Fitting a minibinder to a bacterial Aha1-like domain

The site poses a problem of mixed chemistry. Aromatic and methionine side chains, which favor nonpolar cover, lie beside acidic loops and an arginine, which need water or polar partners. One small helical protein has to accommodate both. The target is a bacterial Activator of Hsp90 ATPase homologue 1/2-like C-terminal domain-containing protein, and the binder has 72 residues in three helices. Every structure and outcome here is computed, and none rests on a binding measurement.

Target sequence: MCYKLNPFSLMPTEITINAIITSDRKKVWEYYTNSSHITSWNFADPSWHCPAAKVDLVAGGKYFARMEAKDGSFGFDFEAIFDEVKDFQSLSYTMPDGRKVKVQFLDKSPNTEVIVVFDAESENPVEMQRDGWQSILNNFKHYVESN

Starting binder: MSIPERLVKLEKRLKKLAEKNPEYEEIARQLSSLLYDAMFEAVKPLDEEEIKELEKVVEEYKKFIDEEEKKQ

Predicted structure:
Amino acid sequence: MCYKLNPFSLMPTEITINAIITSDRKKVWEYYTNSSHITSWNFADPSWHCPAAKVDLVAGGKYFARMEAKDGSFGFDFEAIFDEVKDFQSLSYTMPDGRKVKVQFLDKSPNTEVIVVFDAESENPVEMQRDGWQSILNNFKHYVESN
Amino acid sequence: MSIPERLVKLEKRLKKLAEKNPEYEEIARQLSSLLYDAMFEAVKPLDEEEIKELEKVVEEYKKFIDEEEKKQ
């Protein structure tokens, strides 16, 4: 199984996270999808950073982000393909291993609720995945509210 | 060397194999996805049992890559 690890993951565990952001949906959407903003918030902990991002925001377009340890000693690329983009309302993308991510932007005037539902991968603990993705979303919230 | 750094090094080796032979593409994609979430140890430190389980995964990837590189 090492050679293919576990090709028979039949039902991925879905994890839901959210944040209430004190900003309008249009700004929240722009800051979430614009590469010049993504590099400012797309990391869970200050020991990492995101020095580059590129987003082709259409169905079939590529979502790219460079993830590096803060000291630059090592890093890797995050890549995904958008499945659906509904301006200001929702987007979804598929990671290379088939894991899906769905993001909703709910109008809670004067605020926006961002809800992310994603498929967990099978090797890392579920709680670590939830806490990590939530930490990124919290960092996004703080970035939007401060900029 | 941390688990994320070890996984990065393994991913780099596996992607080189995949450049030469597409049969490695799917497992390279799986490693990349695993690596993305492995960086979250900085947010929620793993307990001893969790570390032990991830160490097994790291060693399985390493063994696989070692063996496939010998075939090249």

All changes are to the binder. Each variant is made from, and compared with, the best design so far, called the parent sequence.

What does P4→V + V8→A + K44→S do to the starting design? The variant ranks higher and becomes the parent sequence. In the first helix, V4 keeps proline's contact with the target's W48 and adds F74, while the smaller A8 touches F74 but gives up G75 and F76. In the loop after the second helix, lysine lies against the target's E127, M128 and D131; serine leaves E127 and hydrogen bonds to D131. A short hydroxyl side chain may suit that carboxylate better than a flexible lysine, but no single change can take the credit.

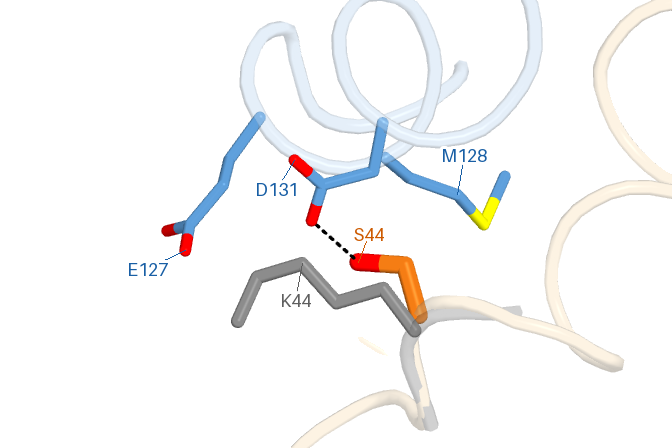
K44→S beside the target's E127, M128 and D131, with the old side chain in gray, the new one in orange and target residues in blue. Only one of the repeated predictions is pictured each time, with dashes for its possible hydrogen bonds; the description keeps to bonds found in a majority of the models.

How does the binder fare with D37→N + S44→N? It is far less likely to bind, by the model. D37, in the second helix, forms a salt bridge with the target's R99, hydrogen bonds to W133 and touches E121, N124 and Q129. Neutral asparagine retains only Q129. The binder's N44 keeps the hydrogen bond to the target's D131 and adds one to the E127 backbone, so suspicion falls on position 37, though this pair cannot settle the matter.

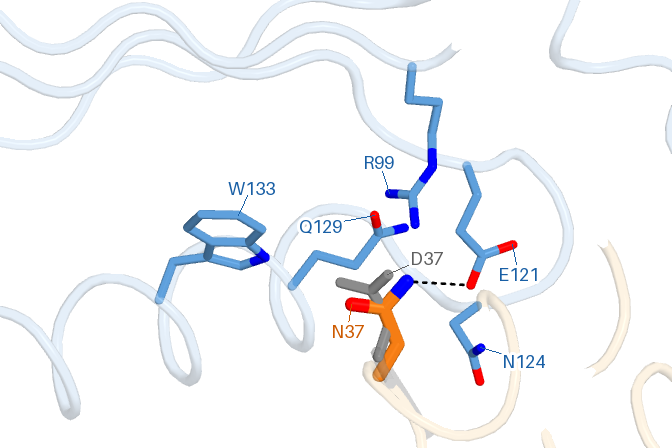
D37→N among the target's R99, E121, N124, Q129 and W133.

What is the effect of M39→Y, also in the second helix? The change is predicted to be harmful. Methionine rests against the target's W48, M67 and F76. Tyrosine keeps the aromatic neighbors and gains a hydrogen bond to the backbone of the target's A44, but loses M67. A flexible chain probably fits this nonpolar cluster better than a rigid ring, even one that brings a hydrogen bond.

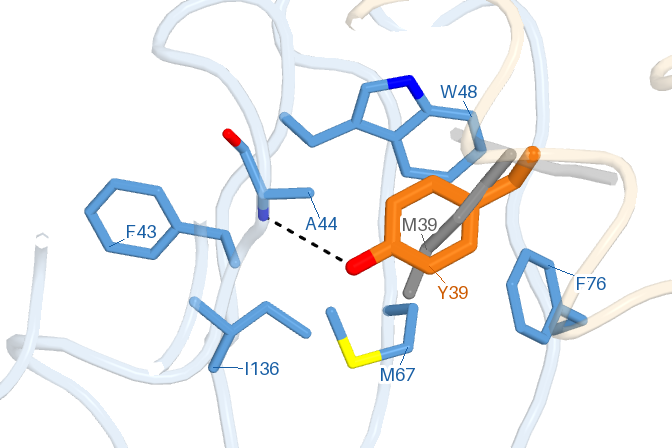
M39→Y with the target's A44, W48, M67 and F76.

How does A8→Q compare with the parent sequence? It ranks lower. Glutamine touches the target's F74, as alanine does, but nearby the binder's V4 loses W48 and its E5 loses F74. The longer, polar side chain may disturb how the first helix sits, and new contacts elsewhere evidently do not compensate.

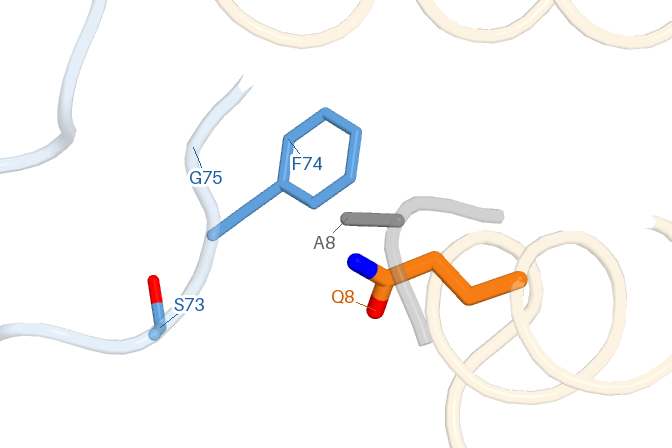
A8→Q next to the target's S73, F74 and G75.

What follows from V4→L + A42→M? This variant is a far poorer predicted binder. Leucine keeps the target's F74 but loses W48, while position 42, late in the second helix, trades the target's D45 for W48. Both side chains grow, so crowding around the tryptophan is plausible, but their effects cannot be separated.

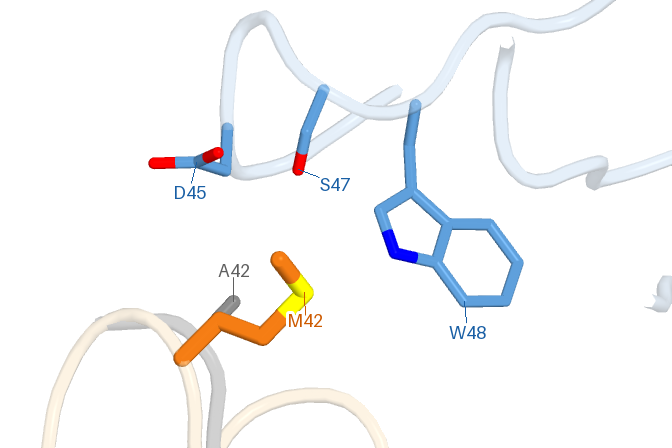
A42→M near the target's D45, S47 and W48.

What does D37→N do on its own? The variant ranks far lower. This time asparagine preserves the hydrogen bond to the target's W133 and the contacts with E121, N124 and Q129, yet the salt bridge to R99 is gone, as is the hydrogen bond between the binder's S33 backbone and R99. Since the two side chains are nearly the same shape, the negative charge is probably what matters. This change could account for the earlier result with S44→N, whose own effect remains unknown.

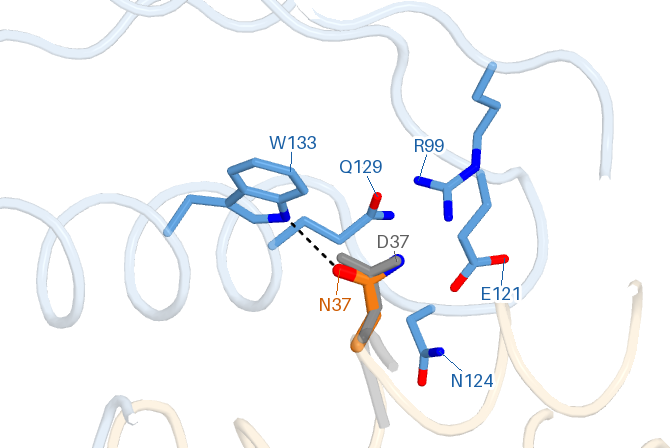
D37→N as a single change, with the target's R99, E121, N124, Q129 and W133.

How does Y36→V, in the middle of the second helix, turn out? It is predicted to be helpful, and the parent sequence takes it on. Tyrosine contacts the target's F76, F78, M95 and W133, and valine keeps all but W133. Elsewhere the binder's I27 gains the target's Y3, R29 gains D97 and L34 gains E121. A smaller nonpolar group may let the helix settle differently, although the contacts do not clearly explain the gain.

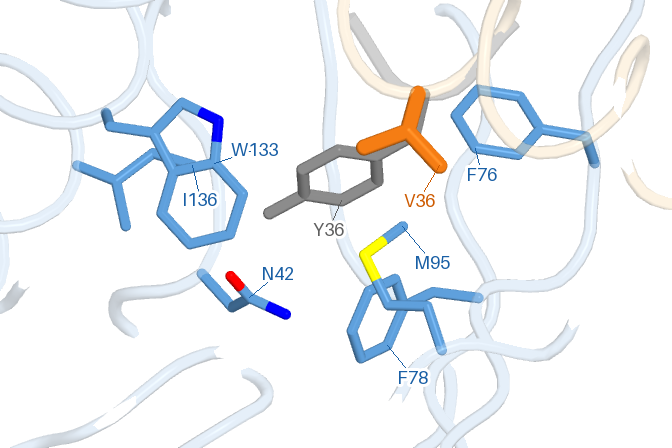
Y36→V facing the target's F76, F78, M95 and W133.

What becomes of the complex with D37→L + F40→N? Binding is far less likely, by the model, which finds no reliable placement for the binder. Leucine cannot replace aspartate's polar bonds to the target's R99 and W133. F40, a turn further along, lies against the target's A44, M128, G132, W133 and I136, a largely nonpolar surface that asparagine should cover poorly. Either change could be responsible.

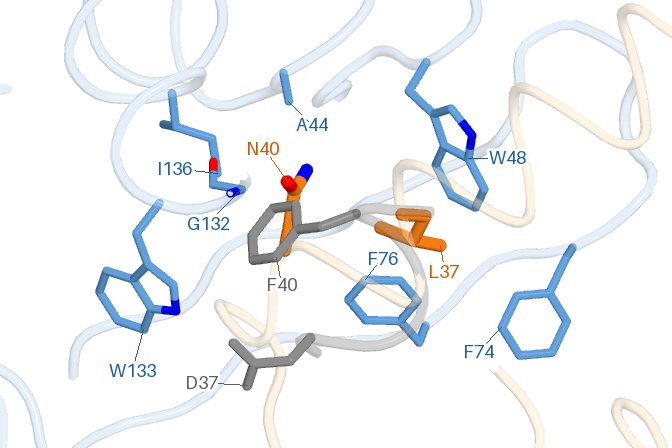
D37→L + F40→N, with target residues including A44, G132, W133 and I136.

Where does L34→I + V36→Y leave the design? It is a better predicted binder and becomes the parent sequence. Isoleucine, in the second helix, keeps leucine's contact with the target's E123 and its backbone hydrogen bond to N124, while dropping E121. The restored tyrosine regains the target's W133 and leaves M95. Because this variant outranks the valine design, which outranks the earlier tyrosine design, L34→I appears helpful when Y36 is present. The contacts do not show why, and whether tyrosine beats valine alongside I34 is untested.

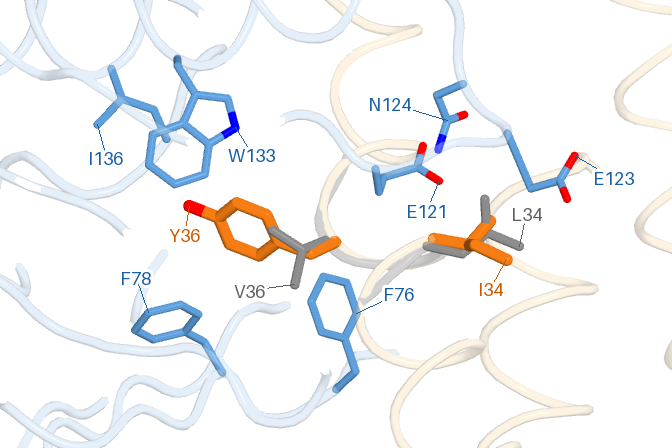
L34→I + V36→Y with the target's F76, F78, E121, E123, N124 and W133.

What do the loop changes S44→R + L46→I bring? Together they are predicted to be very harmful. Arginine reaches the target's E127 and keeps M128, but loses serine's hydrogen bond to D131 and forms no salt bridge. Isoleucine touches the target's P125 and M128, as leucine does. The lost bond is a plausible cause, though isoleucine's branching could also strain the loop. Acidic neighbors do not guarantee a gain from a positive charge.

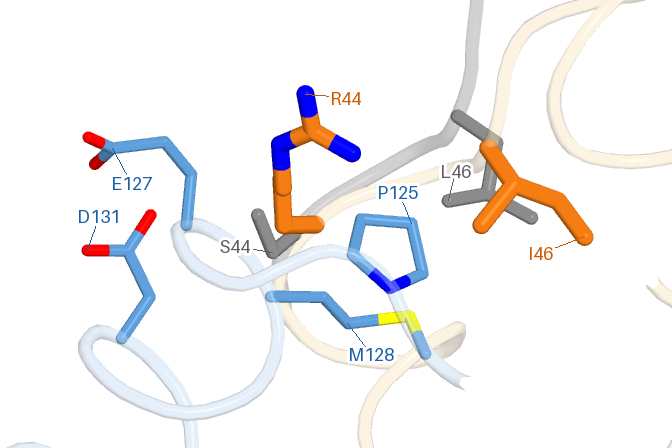
S44→R + L46→I beside the target's P125, E127, M128 and D131.

What happens with S33→N + F40→Y in the second helix? The variant ranks far lower, and its position on the target becomes too uncertain to read contacts from. In the parent sequence, S33 hydrogen bonds to the target's D97 and R99, and asparagine may be too long to do the same. Tyrosine adds a hydroxyl where F40 meets the target's G132, W133 and I136, perhaps without room or a partner. Neither explanation is tested separately.

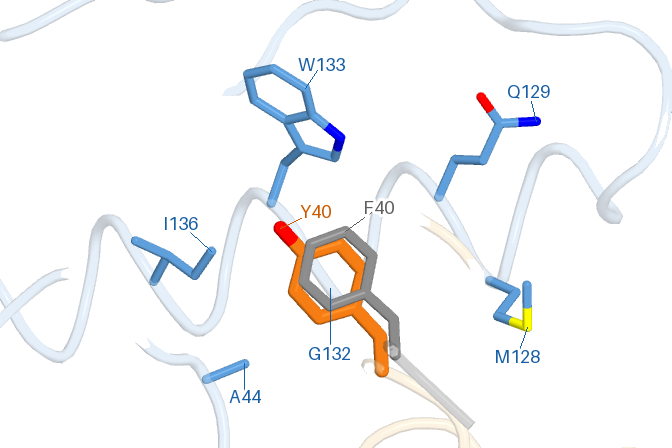
F40→Y with the target's A44, M128, Q129, G132, W133 and I136.

How does the model judge E5→K + L35→E + D37→L? It finds the variant far less likely to bind, and the binder moves on the target. K5 leaves the target's F74 and only grazes S73. E35 places a charge against the target's F74 and F76, where leucine offers F76 a nonpolar partner. L37 touches only the target's M128, with the bonds to R99 and W133 gone, and the binder's S33 loses its hydrogen bond to D97. Removing the aspartate fits the earlier losses, but the other changes may contribute.

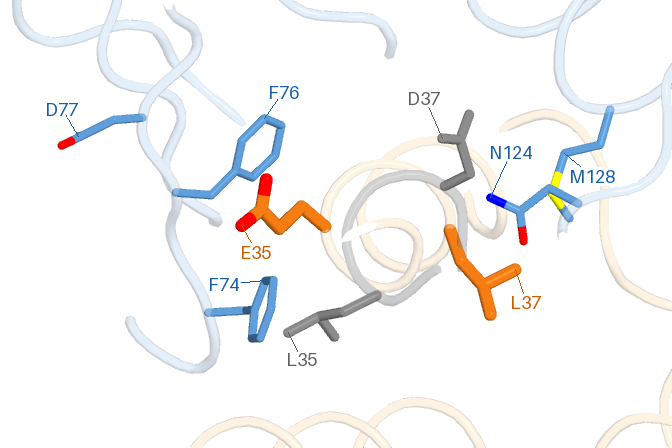
L35→E + D37→L near the target's F74, F76, N124 and M128, with the old binder laid onto the new pose.

What difference does E50→Q + L54→M make in the third helix? The pair is predicted to be harmless but no improvement, so the parent sequence stays. Position 50 still touches the target's P125, and position 54 still touches N124. These contacts seem to tolerate similarly sized replacements, even with a charge removed.

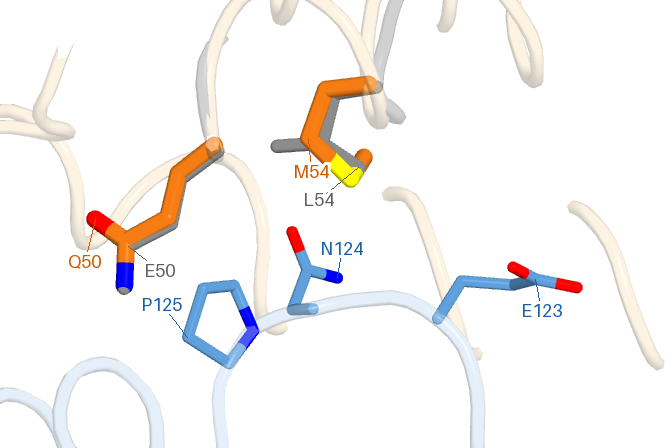
E50→Q + L54→M along the target's E123, N124 and P125.

What comes of L35→S + Y36→F? The result is a much poorer predicted binder. Serine still touches the target's F76 but offers little nonpolar surface. Phenylalanine keeps the target's F78 and W133 while exchanging F76 for M67, and the binder's M39 also loses F76. Although V4 and A8 now reach that ring, its poorer coverage by the second helix may explain the drop. The missing tyrosine hydroxyl is a less convincing cause, since valine does well without one.

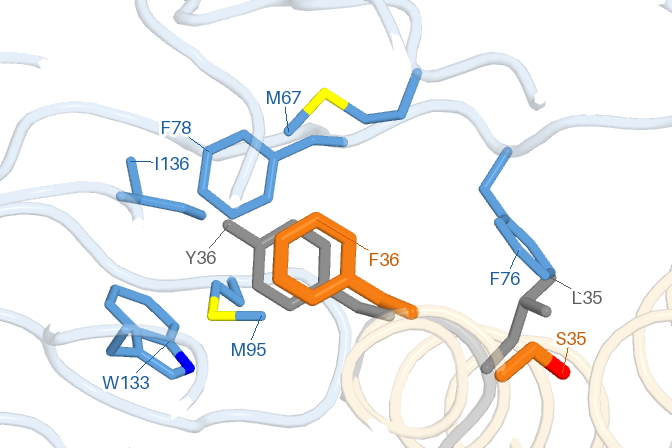
L35→S + Y36→F with the target's M67, F76, F78 and W133.

How does F64→Y, further along the third helix, perform? It ranks about level with the parent sequence and is not kept. The ring's contact moves from the target's Y3 to M1. Both lie at the target's N-terminus, which may be adaptable enough to make the added hydroxyl unimportant.

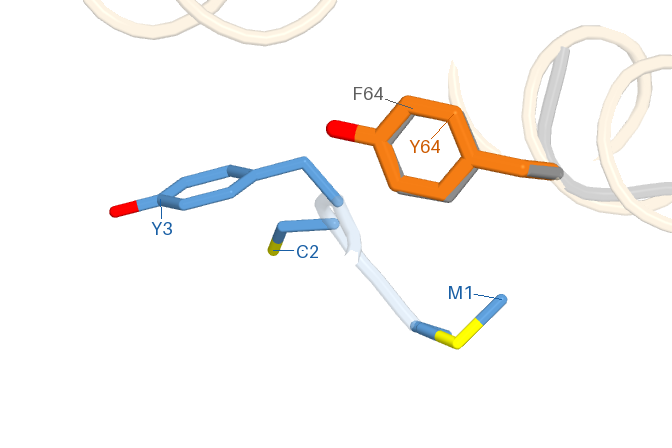
F64→Y near the target's M1, C2 and Y3.

What does V43→M do at the end of the second helix? This single change is predicted to be very harmful. Valine touches the target's A44, D45 and S135; methionine keeps S135 but swaps the others for G132. On either side, the binder's A42 loses the target's D45, and its S44 loses the hydrogen bond to D131. The longer chain probably displaces the helix end and the adjoining loop.

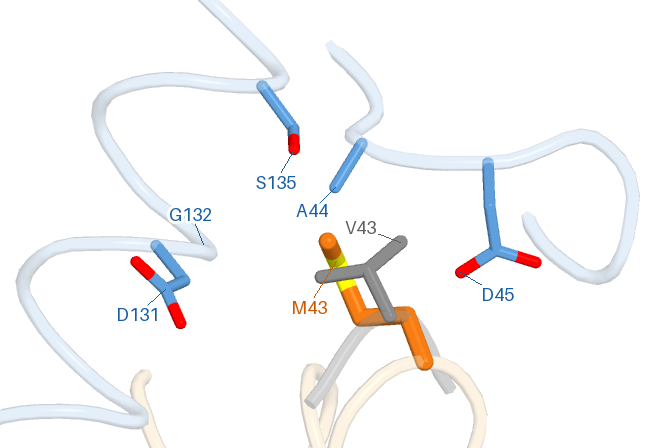
V43→M among the target's A44, D45, D131, G132 and S135.

How does D37→Q + F40→L fare? The variant ranks far lower, with no dependable bound arrangement. Glutamine is polar but lacks the charge that pairs with the target's R99. Leucine is nonpolar but lacks the flat ring that lies against the target's G132, W133 and I136. Given the result for D37→N, the lost charge may suffice, so the cost of F40→L is unknown.

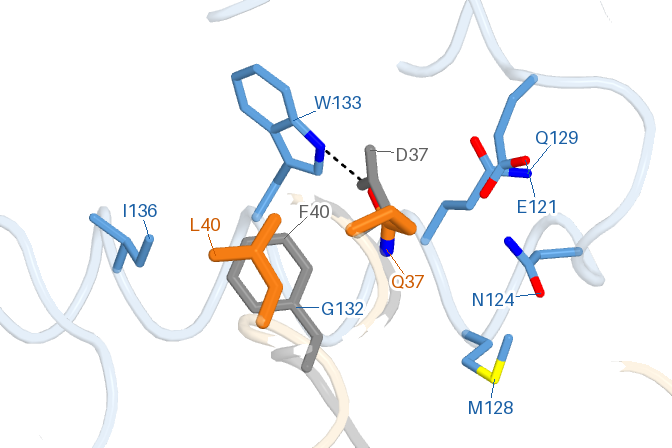
D37→Q + F40→L with the target's E121, N124, Q129, G132, W133 and I136.

The best design overall carries P4→V + V8→A + L34→I + K44→S, with position 36 back at its original tyrosine. It is a far better predicted binder than the start, and its interface is modelled with confidence.

Final binder: MSIVERLAKLEKRLKKLAEKNPEYEEIARQLSSILYDAMFEAVSPLDEEEIKELEKVVEEYKKFIDEEEKKQ

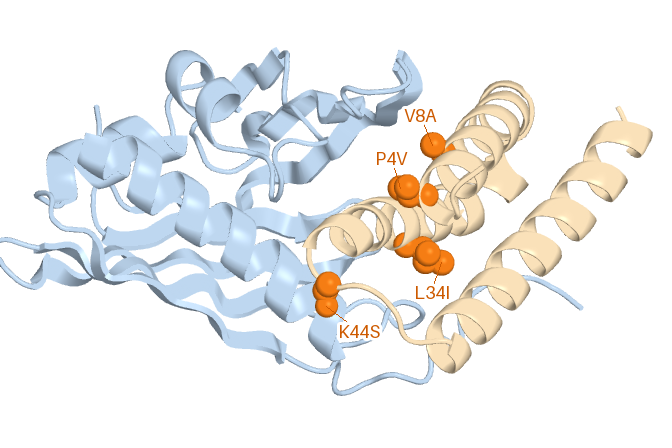
The whole final complex, with the target in pale blue, the binder in pale orange and side chains that differ from the start as orange spheres.

The predictions favor an interface carried by the binder's second helix. The clearest preference is for aspartate at 37, paired with the target's R99 despite the like charge of E121 nearby. Around it, the favored design has a small hydrogen-bonding serine at 33, isoleucine at 34, and nonpolar cover for the target's aromatic cluster from L35, tyrosine or valine at 36, and a flexible M39. F40 is worth keeping against the target's G132, W133 and I136, although it is only ever replaced alongside other changes.

At the edges, the predictions favor compact side chains: V4 and A8 against the target's F74, A42 and V43 beside D45, and S44 bonded to D131. Of these, only the preferences at 8 and 43 are tested singly. The third helix tolerates conservative changes at 50, 54 and 64. The main things to avoid are a neutral residue at 37, tyrosine at 39 and longer chains at 8 or 43, with polar residues at 35 also suspect.